The target was arsenate reductase, a bacterial enzyme that converts arsenate to arsenite.

Target sequence: MAATLYGFRSCDMVRNAIKWLDANGVAYTFFDYRKDALDPAVVDDWFARADWELVFNRNSTTFKELPEQQKVGIDAQRAKQMMLAETNLIKRPVLDTGDQLLLGFKAANWATALGK

The site was a largely helical stretch of the target running from Thr62 to Leu89. It mixed nonpolar residues (Leu66, Pro67, Val72, Met82, Ala85 and Leu89) with neutral polar ones (Thr62, Gln69, Gln70 and Gln81) and the charged Glu65, Arg78 and Glu86. The binder was a helical miniprotein of 66 residues.

Starting sequence: SKRAAKIERDIAKRVAKMEKKGKGLFAYVMVSIALKDLIKAEKDPKDKQVFQNGLATYQALAKAAQ

The two are predicted to dock like this:
């Protein structure tokens, strides 16, 4: 089963991930979650397979510019709501290989995970 | 009350600002969260109703924007 790479093409990390996957002969389908909305079930699947805090992008300017009272007390349910309403709050890229969920691109980590 | 009316005006200003940036859906979601918290904390039934009306408005806008 081919992997699915999630992100958007203007992100440097996503472009680097695409270059790496192509160079290493890894089959994948690219899902652009700025072009097509993520299915909420996909977010549920990610949260079941990884710590939701690793999928929720708190480092974005969008998050940092929120009122302080809205930056505290965030749980998985609220993070999901926020991510579906604002794609800047989603970790990028995400690679779903079927067996593994890789969060963020690091060539060494992906080489190990994918046997490259 | 004056307090509840001021809160609603401040929320509307925040929403309008974010709508101008193309972030309307995110604004509706975030102010809906804020209004749920206000409703939960509010003891005055009239002010609670003001916040509930606002919540219904922004939830409808969020649904329409999806």
């Amino acid at each position: 089963m081919a992997a699915t790479l999630y992100g958007f093409r203007s992100c440097d990390m996503v472009r680097n991930a695409i270059k790496w996957l192509d160079a290493n002969g890894v089959a994948y389908t690219f899902f652009d979650y700025r072009k097509d909305a993520l299915d909420p079930a996909v977010v549920d699947d990610w949260f079941a397979r990884a710590d939701w805090e690793l999928v929720f992008n708190r480092n974005s300017t969008t998050f940092k510019e929120l009122p302080e009272q809205q930056k505290v007390g965030i749980d998985a349910q609220r993070a999901k709501q926020m991510m579906l309403a604002e794609t800047n709050l989603i970790k990028r890229p995400v690679l779903d290989t079927g067996d593994q969920l890789l969060l963020g691109f690091k060539a060494a980590n992906w080489a190990t995970a994918l046997g490259k | 009350s004056k307090r509840a009316a001021k809160i609603e005006r401040d929320i509307a200003k925040r929403v309008a600002k974010m709508e101008k940036k193309g972030k309307g859906l995110f604004a509706y979601v975030m102010v809906s969260i804020a209004l749920k918290d206000l409703i939960k904390a509010e003891k005055d039934p009239k002010d609670k109703q003001v916040f509930q009306n606002g919540l219904a408005t922004y939830q409808a806008l969020a649904k329409a924007a999806q």

All structures and outcomes described here were predicted by computation, and none was measured in an experiment. At the start, the binder's second helix laid Leu25, Phe26, Val29, Met30 and Ile33 against the site, while its Lys23 formed a salt bridge with target Glu86. From the first helix, Arg14 reached target Pro67 and Gln70. Each step applied one or more mutations to the running best, the highest-ranked binder so far, and was judged against it.

The first step, Phe26→Tyr in the binder's second helix, was predicted to be very harmful. The phenylalanine ring had nestled among target Thr62, Leu66, Met82, Ala85, Glu86 and Leu89, whereas the tyrosine variant could not be placed on the target with confidence. Tyrosine differs only by a hydroxyl, so this mostly nonpolar pocket may have lacked either the room or a hydrogen-bonding partner for it.

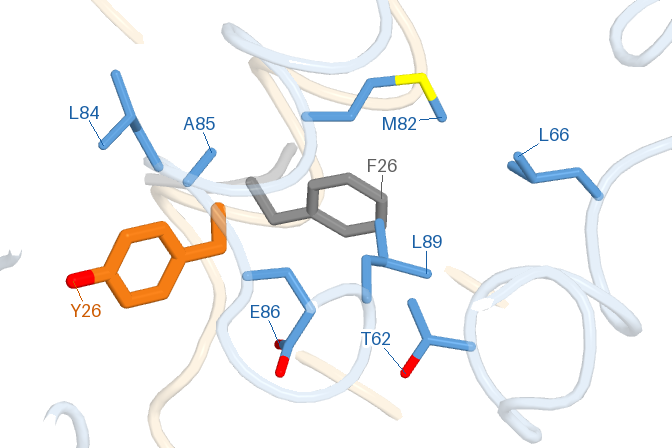
Phe26→Tyr near target Leu66, Met82 and Leu89, with the old side chain in gray, the new one in orange and target residues in blue. In every panel, a dashed line is a polar contact in that particular model; a bond that most other predictions lack is treated as absent in the text.

Step 2 combined Leu25→Lys, Phe26→Leu and Met30→Trp, and computed binding went down sharply. Binder Leu25 had rested on target Ala85, and Met30 had lain against target Leu66, Gln70 and Met82. No reliable arrangement emerged for the variant. A charge beside a nonpolar patch, a smaller side chain in the pocket and a bulky indole could each have been responsible.

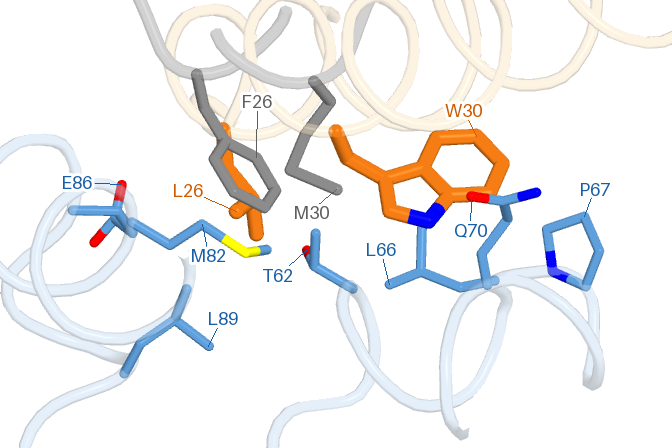
Phe26→Leu and Met30→Trp, shown with target Leu66, Gln70, Met82 and Leu89.

With Arg14→Gln, Lys23→Tyr and Phe26→Tyr in step 3, predicted binding was reduced. These mutations replaced the arginine that had hydrogen-bonded to target Gln70 and the lysine paired with target Glu86, and the binder's position became uncertain. The loss was milder than with Phe26→Tyr alone, but there were no dependable contacts to say why.

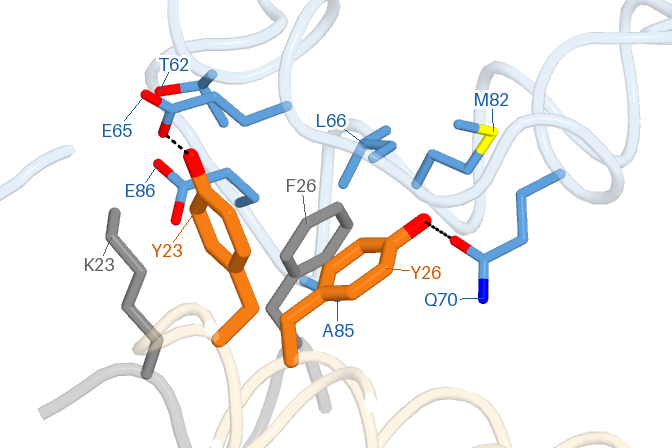
Phe26→Tyr and Lys23→Tyr, shown with target Thr62, Met82 and Glu86.

Step 4, Lys36→Glu, was expected to help greatly, and the variant became the running best. Farther along the second helix, the lysine had found no lasting partner, whereas glutamate formed a salt bridge with target Arg78. Reversing the charge probably turned an unfavorable neighbor of that arginine into an attractive one. Binder Ile33 also gained contact with target Met82, although binder Lys40 now sat near the like charge of target Arg78.

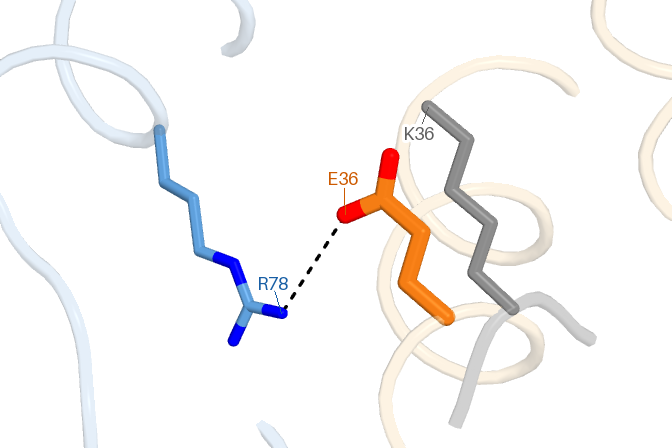
Lys36→Glu, shown with target Arg78.

In step 5, Phe26→Trp, Met30→His and Ala34→Glu had a strongly negative predicted effect. Binder Phe26 and Met30 had covered the area around target Leu66, while Ala34 had only grazed target Gln70. The variant yielded no trustworthy complex. Tryptophan may have been too large for the pocket, or histidine and glutamate too polar for their surroundings, but these effects could not be separated.

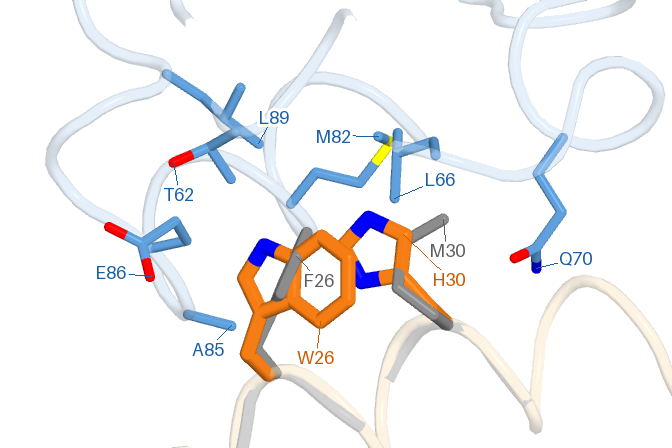
Phe26→Trp and Met30→His, laid onto the earlier design's pose beside target Leu66, Gln70, Met82 and Leu89.

Step 6 introduced Ile33→Phe, which improved predicted binding and was carried forward. Isoleucine had touched target Arg78 and Met82. Phenylalanine kept both, reached target Gln81 and added a backbone hydrogen bond with Arg78. A broad ring can lie along the long side chains of arginine and glutamine, which plausibly accounted for the gain. Binder Phe26 also regained a contact with target Met82, and binder Lys40 was no longer close to target Arg78.

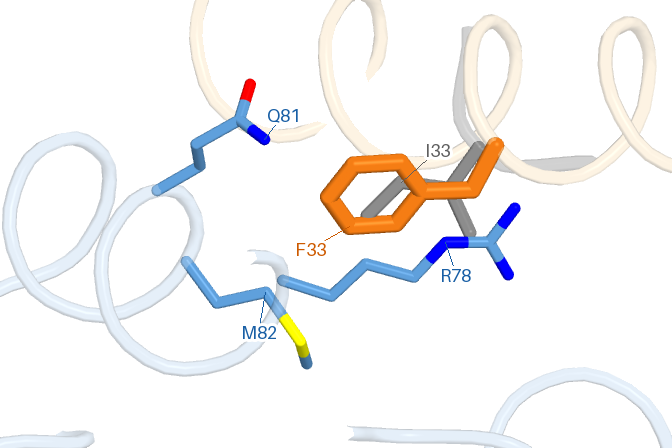
Ile33→Phe among target Arg78, Gln81 and Met82.

Met30→Thr, in step 7, was predicted to be harmless but offered no advantage, so methionine stayed. The shorter threonine still met target Leu66 and Met82 but gave up the packing and backbone hydrogen bond with target Gln70. New hydrogen bonds, from binder Arg14 to the backbone of target Glu65 and from binder Lys23 to target Thr62, may have made up the difference.

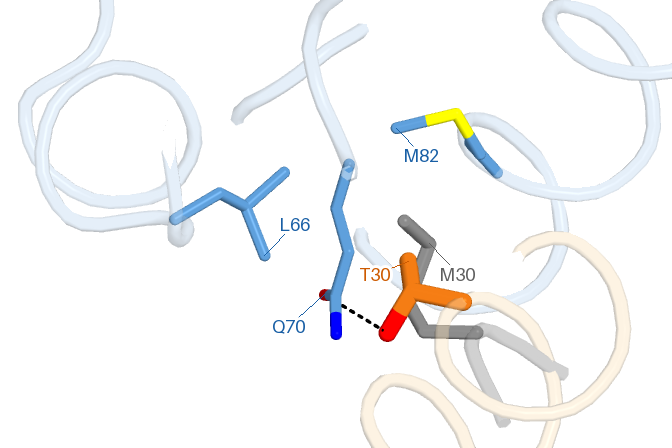
Met30→Thr beside target Leu66, Gln70 and Met82.

Step 8 brought together Arg14→Tyr, Met30→Thr and Ala34→Tyr. Computed binding went up, and all three entered the running best. Binder Tyr14 lost the arginine's hydrogen bond but spread across target Leu66, Pro67 and Gln70. Binder Tyr34 leaned on target Gln69 and Gln70, extending well beyond the alanine, and Thr30 now hydrogen-bonded to that same Gln70.

Elsewhere, binder Lys21 paired with target Glu65, binder Lys23 traded its salt bridge for packing against target Glu86 and a hydrogen bond to target Thr62, and binder Phe33 left target Met82. Fuller enclosure of target Gln70 was a likely source of the gain. Threonine alone had been neutral, which suggested a role for the tyrosines, though neither was introduced by itself.

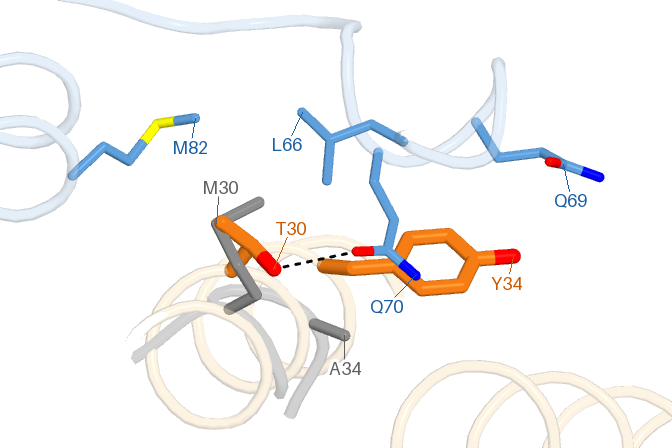
Met30→Thr and Ala34→Tyr, shown with target Leu66, Gln69, Gln70 and Met82.

Step 9, comprising Lys17→Gln, Val29→Trp and Glu36→Ser, was expected to hurt. Glutamine lost the lysine's faint contact with target Glu65, and tryptophan merely brushed target Gln81 and Ala85, where valine had packed against Gln81. Serine gave up the salt bridge to target Arg78, which also lost its hydrogen bond with binder Phe33 and again had binder Lys40 nearby. Given step 4, the missing carboxylate was a reasonable suspect, though an unproven one.

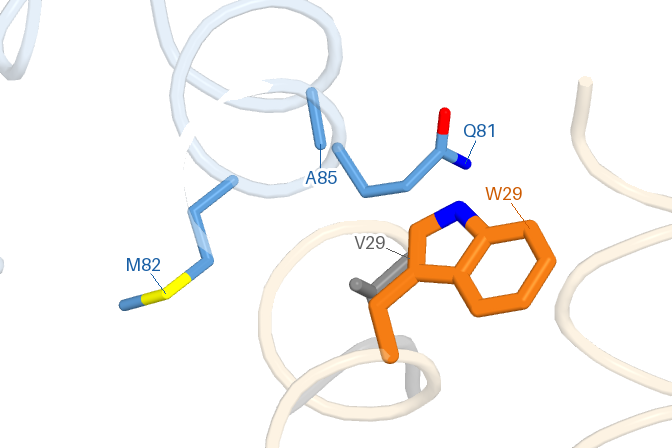
Val29→Trp near target Gln81, Met82 and Ala85.

Predicted binding was greatly reduced by Leu25→Phe, Phe33→Arg and Asp37→Asn in step 10. In the running best, binder Leu25 touched target Ala85, while target Arg78 had binder Phe33 alongside it and a salt bridge from binder Asp37. The variant had no well-defined placement. Adding a positive charge beside the target's arginine while removing a negative one could have made that region repulsive.

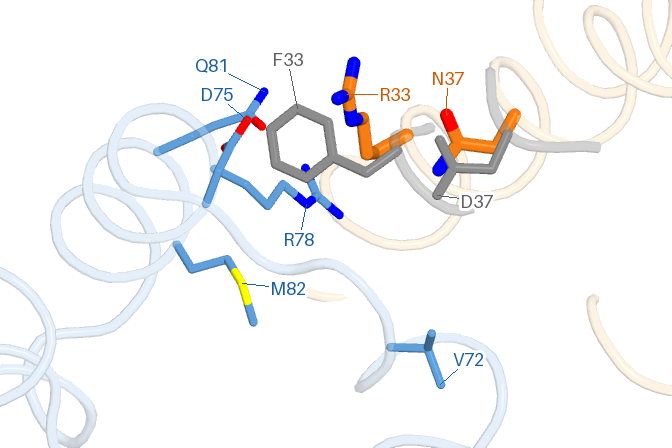
Phe33→Arg and Asp37→Asn, shown with target Val72, Asp75, Arg78 and Gln81.

Step 11, Lys17→Arg in the first helix, left predicted binding essentially unchanged and was not kept. Lysine had only skimmed target Glu65, and arginine made no persistent contact. Binder Lys23 also stopped packing against target Glu86, at no evident cost. Position 17 seemed too peripheral for an exchange of positive side chains to matter.

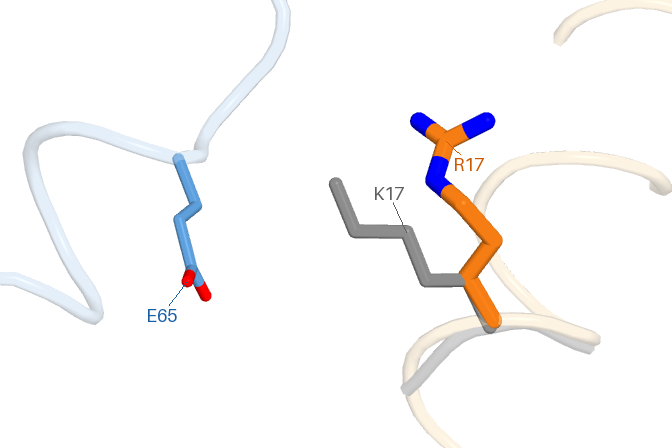
Lys17→Arg, shown with target Glu65.

The predicted effect of Thr30→Ile, in step 12, was strongly negative. Isoleucine contacted target Leu66, Gln70 and Met82 but lacked threonine's hydrogen bond to Gln70. Binder Tyr14 came away from target Leu66 and Gln70, and binder Lys23 lost its bond to target Thr62, although binder Phe33 recovered target Met82. Because methionine had been tolerated here earlier, nonpolar character alone was an unlikely explanation. A stiff, branched side chain larger than threonine may have fitted poorly once the tyrosines surrounded target Gln70.

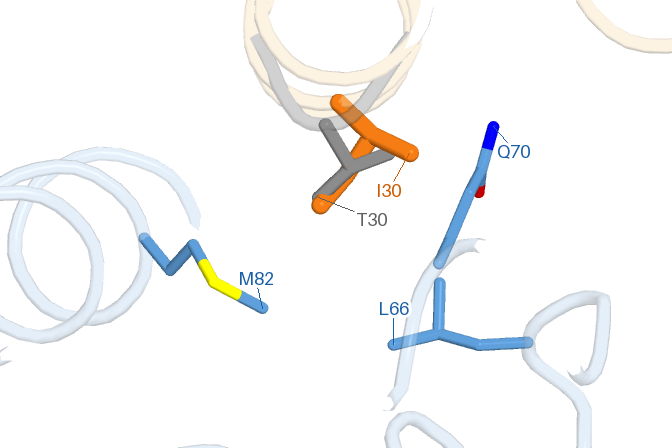
Thr30→Ile beside target Leu66, Gln70 and Met82.

Step 13 made the mutations Phe33→Asp, Tyr34→Asn and Asp37→Ile, and computed binding went down steeply. They removed the rings that had covered target Arg78, Gln81, Gln69 and Gln70, along with a salt bridge to Arg78, and no credible complex remained. A new carboxylate at binder position 33 apparently could not offset the combined losses.

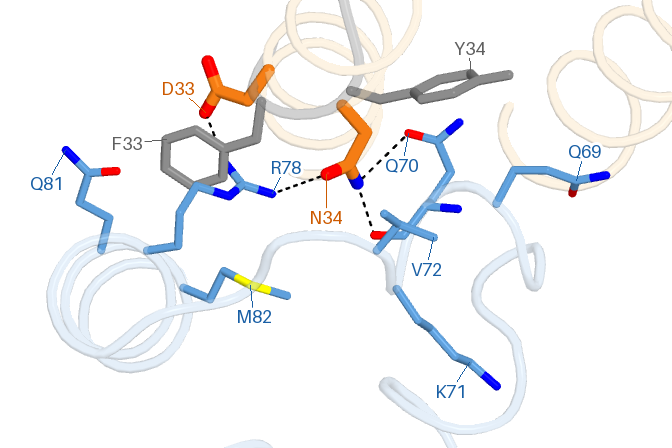
Tyr34→Asn and Phe33→Asp, shown with target Gln69, Gln70, Arg78 and Gln81.

In step 14, Asp37→Met alone was predicted to be harmful. The salt bridge to target Arg78 gave way to glancing contacts with target Val72 and Arg78, and binder Phe33 lost its backbone hydrogen bond with that arginine. This suggested that the aspartate's charge was useful even with binder Glu36 still in place.

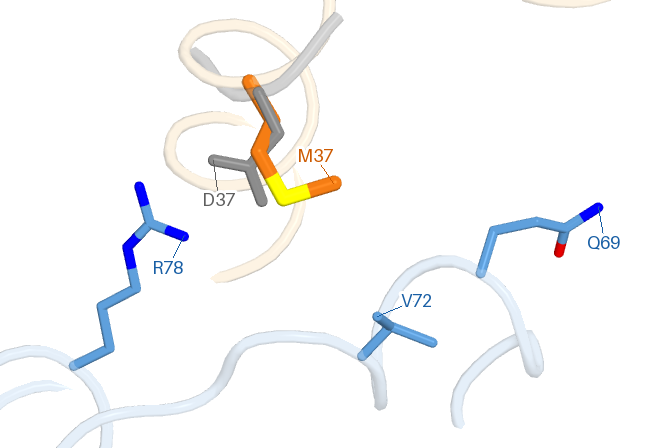
Asp37→Met near target Gln69, Val72 and Arg78.

Val29→Thr, in step 15, was expected neither to help nor to hurt, and valine was retained. Both side chains rested against target Gln81. They are nearly the same shape, and a hydroxyl was presumably easy to accommodate beside a polar glutamine.

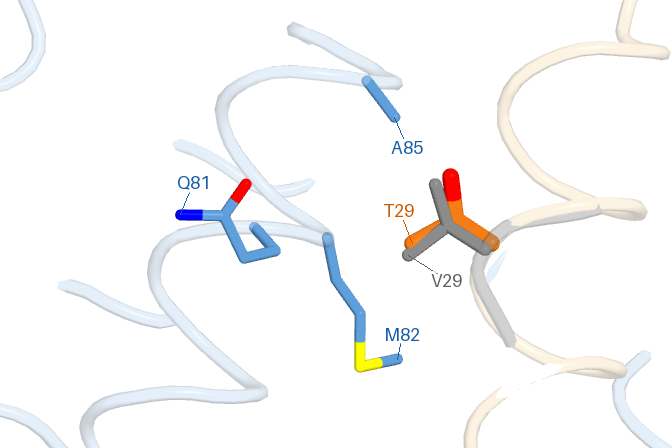
Val29→Thr beside target Gln81, Met82 and Ala85.

Step 16, Tyr14→Phe, left computed binding about level, so tyrosine stayed. Phenylalanine covered target Leu66, Pro67 and Gln70 just as tyrosine had, implying that the ring supplied the useful contact. The hydroxyl that had mattered so much at binder position 26 made little difference here.

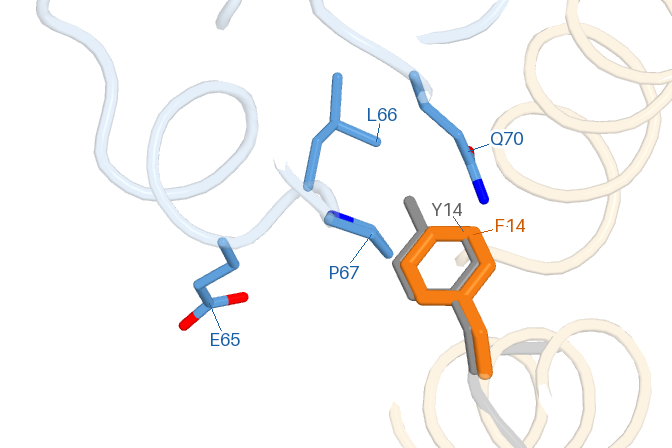
Tyr14→Phe, shown with target Glu65, Leu66, Pro67 and Gln70.

The best design overall was the variant from step 8, which differed from the start by Arg14→Tyr, Met30→Thr, Ile33→Phe, Ala34→Tyr and Lys36→Glu. Its predicted binding was greatly improved over that of the starting design, and its interface was modelled with confidence.

Final sequence: SKRAAKIERDIAKYVAKMEKKGKGLFAYVTVSFYLEDLIKAEKDPKDKQVFQNGLATYQALAKAAQ

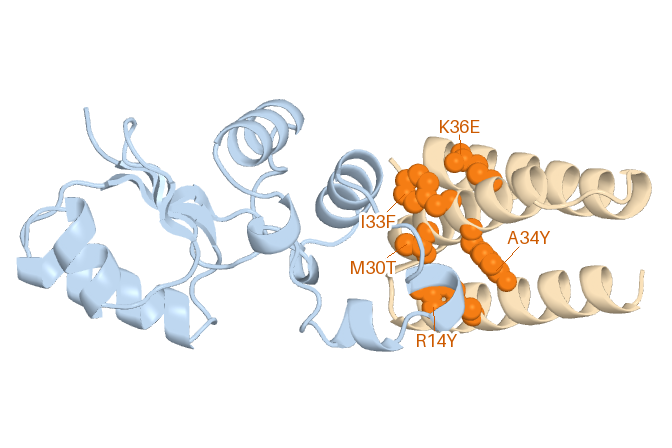
The whole final complex, with the target in pale blue, the binder in pale orange and the side chains that differ from the start as orange spheres.

Taken together, the predictions favored a binder that engaged three neighboring regions of the target. In the pocket lined by target Leu66, Met82, Ala85 and Leu89, they favored phenylalanine at binder position 26. Every variant that replaced it fared worse, although only tyrosine was tried alone. Around target Arg78, they favored acidic side chains at binder positions 36 and 37, with an aromatic ring at 33. Around target Gln70, the preferred combination was threonine at binder position 30, tyrosine at 34 and either tyrosine or phenylalanine at 14.

Binder Lys21, Lys23 and Leu25 added contacts whose worth was never isolated, while positions 17 and 29 accepted conservative substitutions. The predictions argued against a hydroxyl on the ring at binder position 26, isoleucine at 30 in the final setting, and adding positive charge or removing negative charge near target Arg78.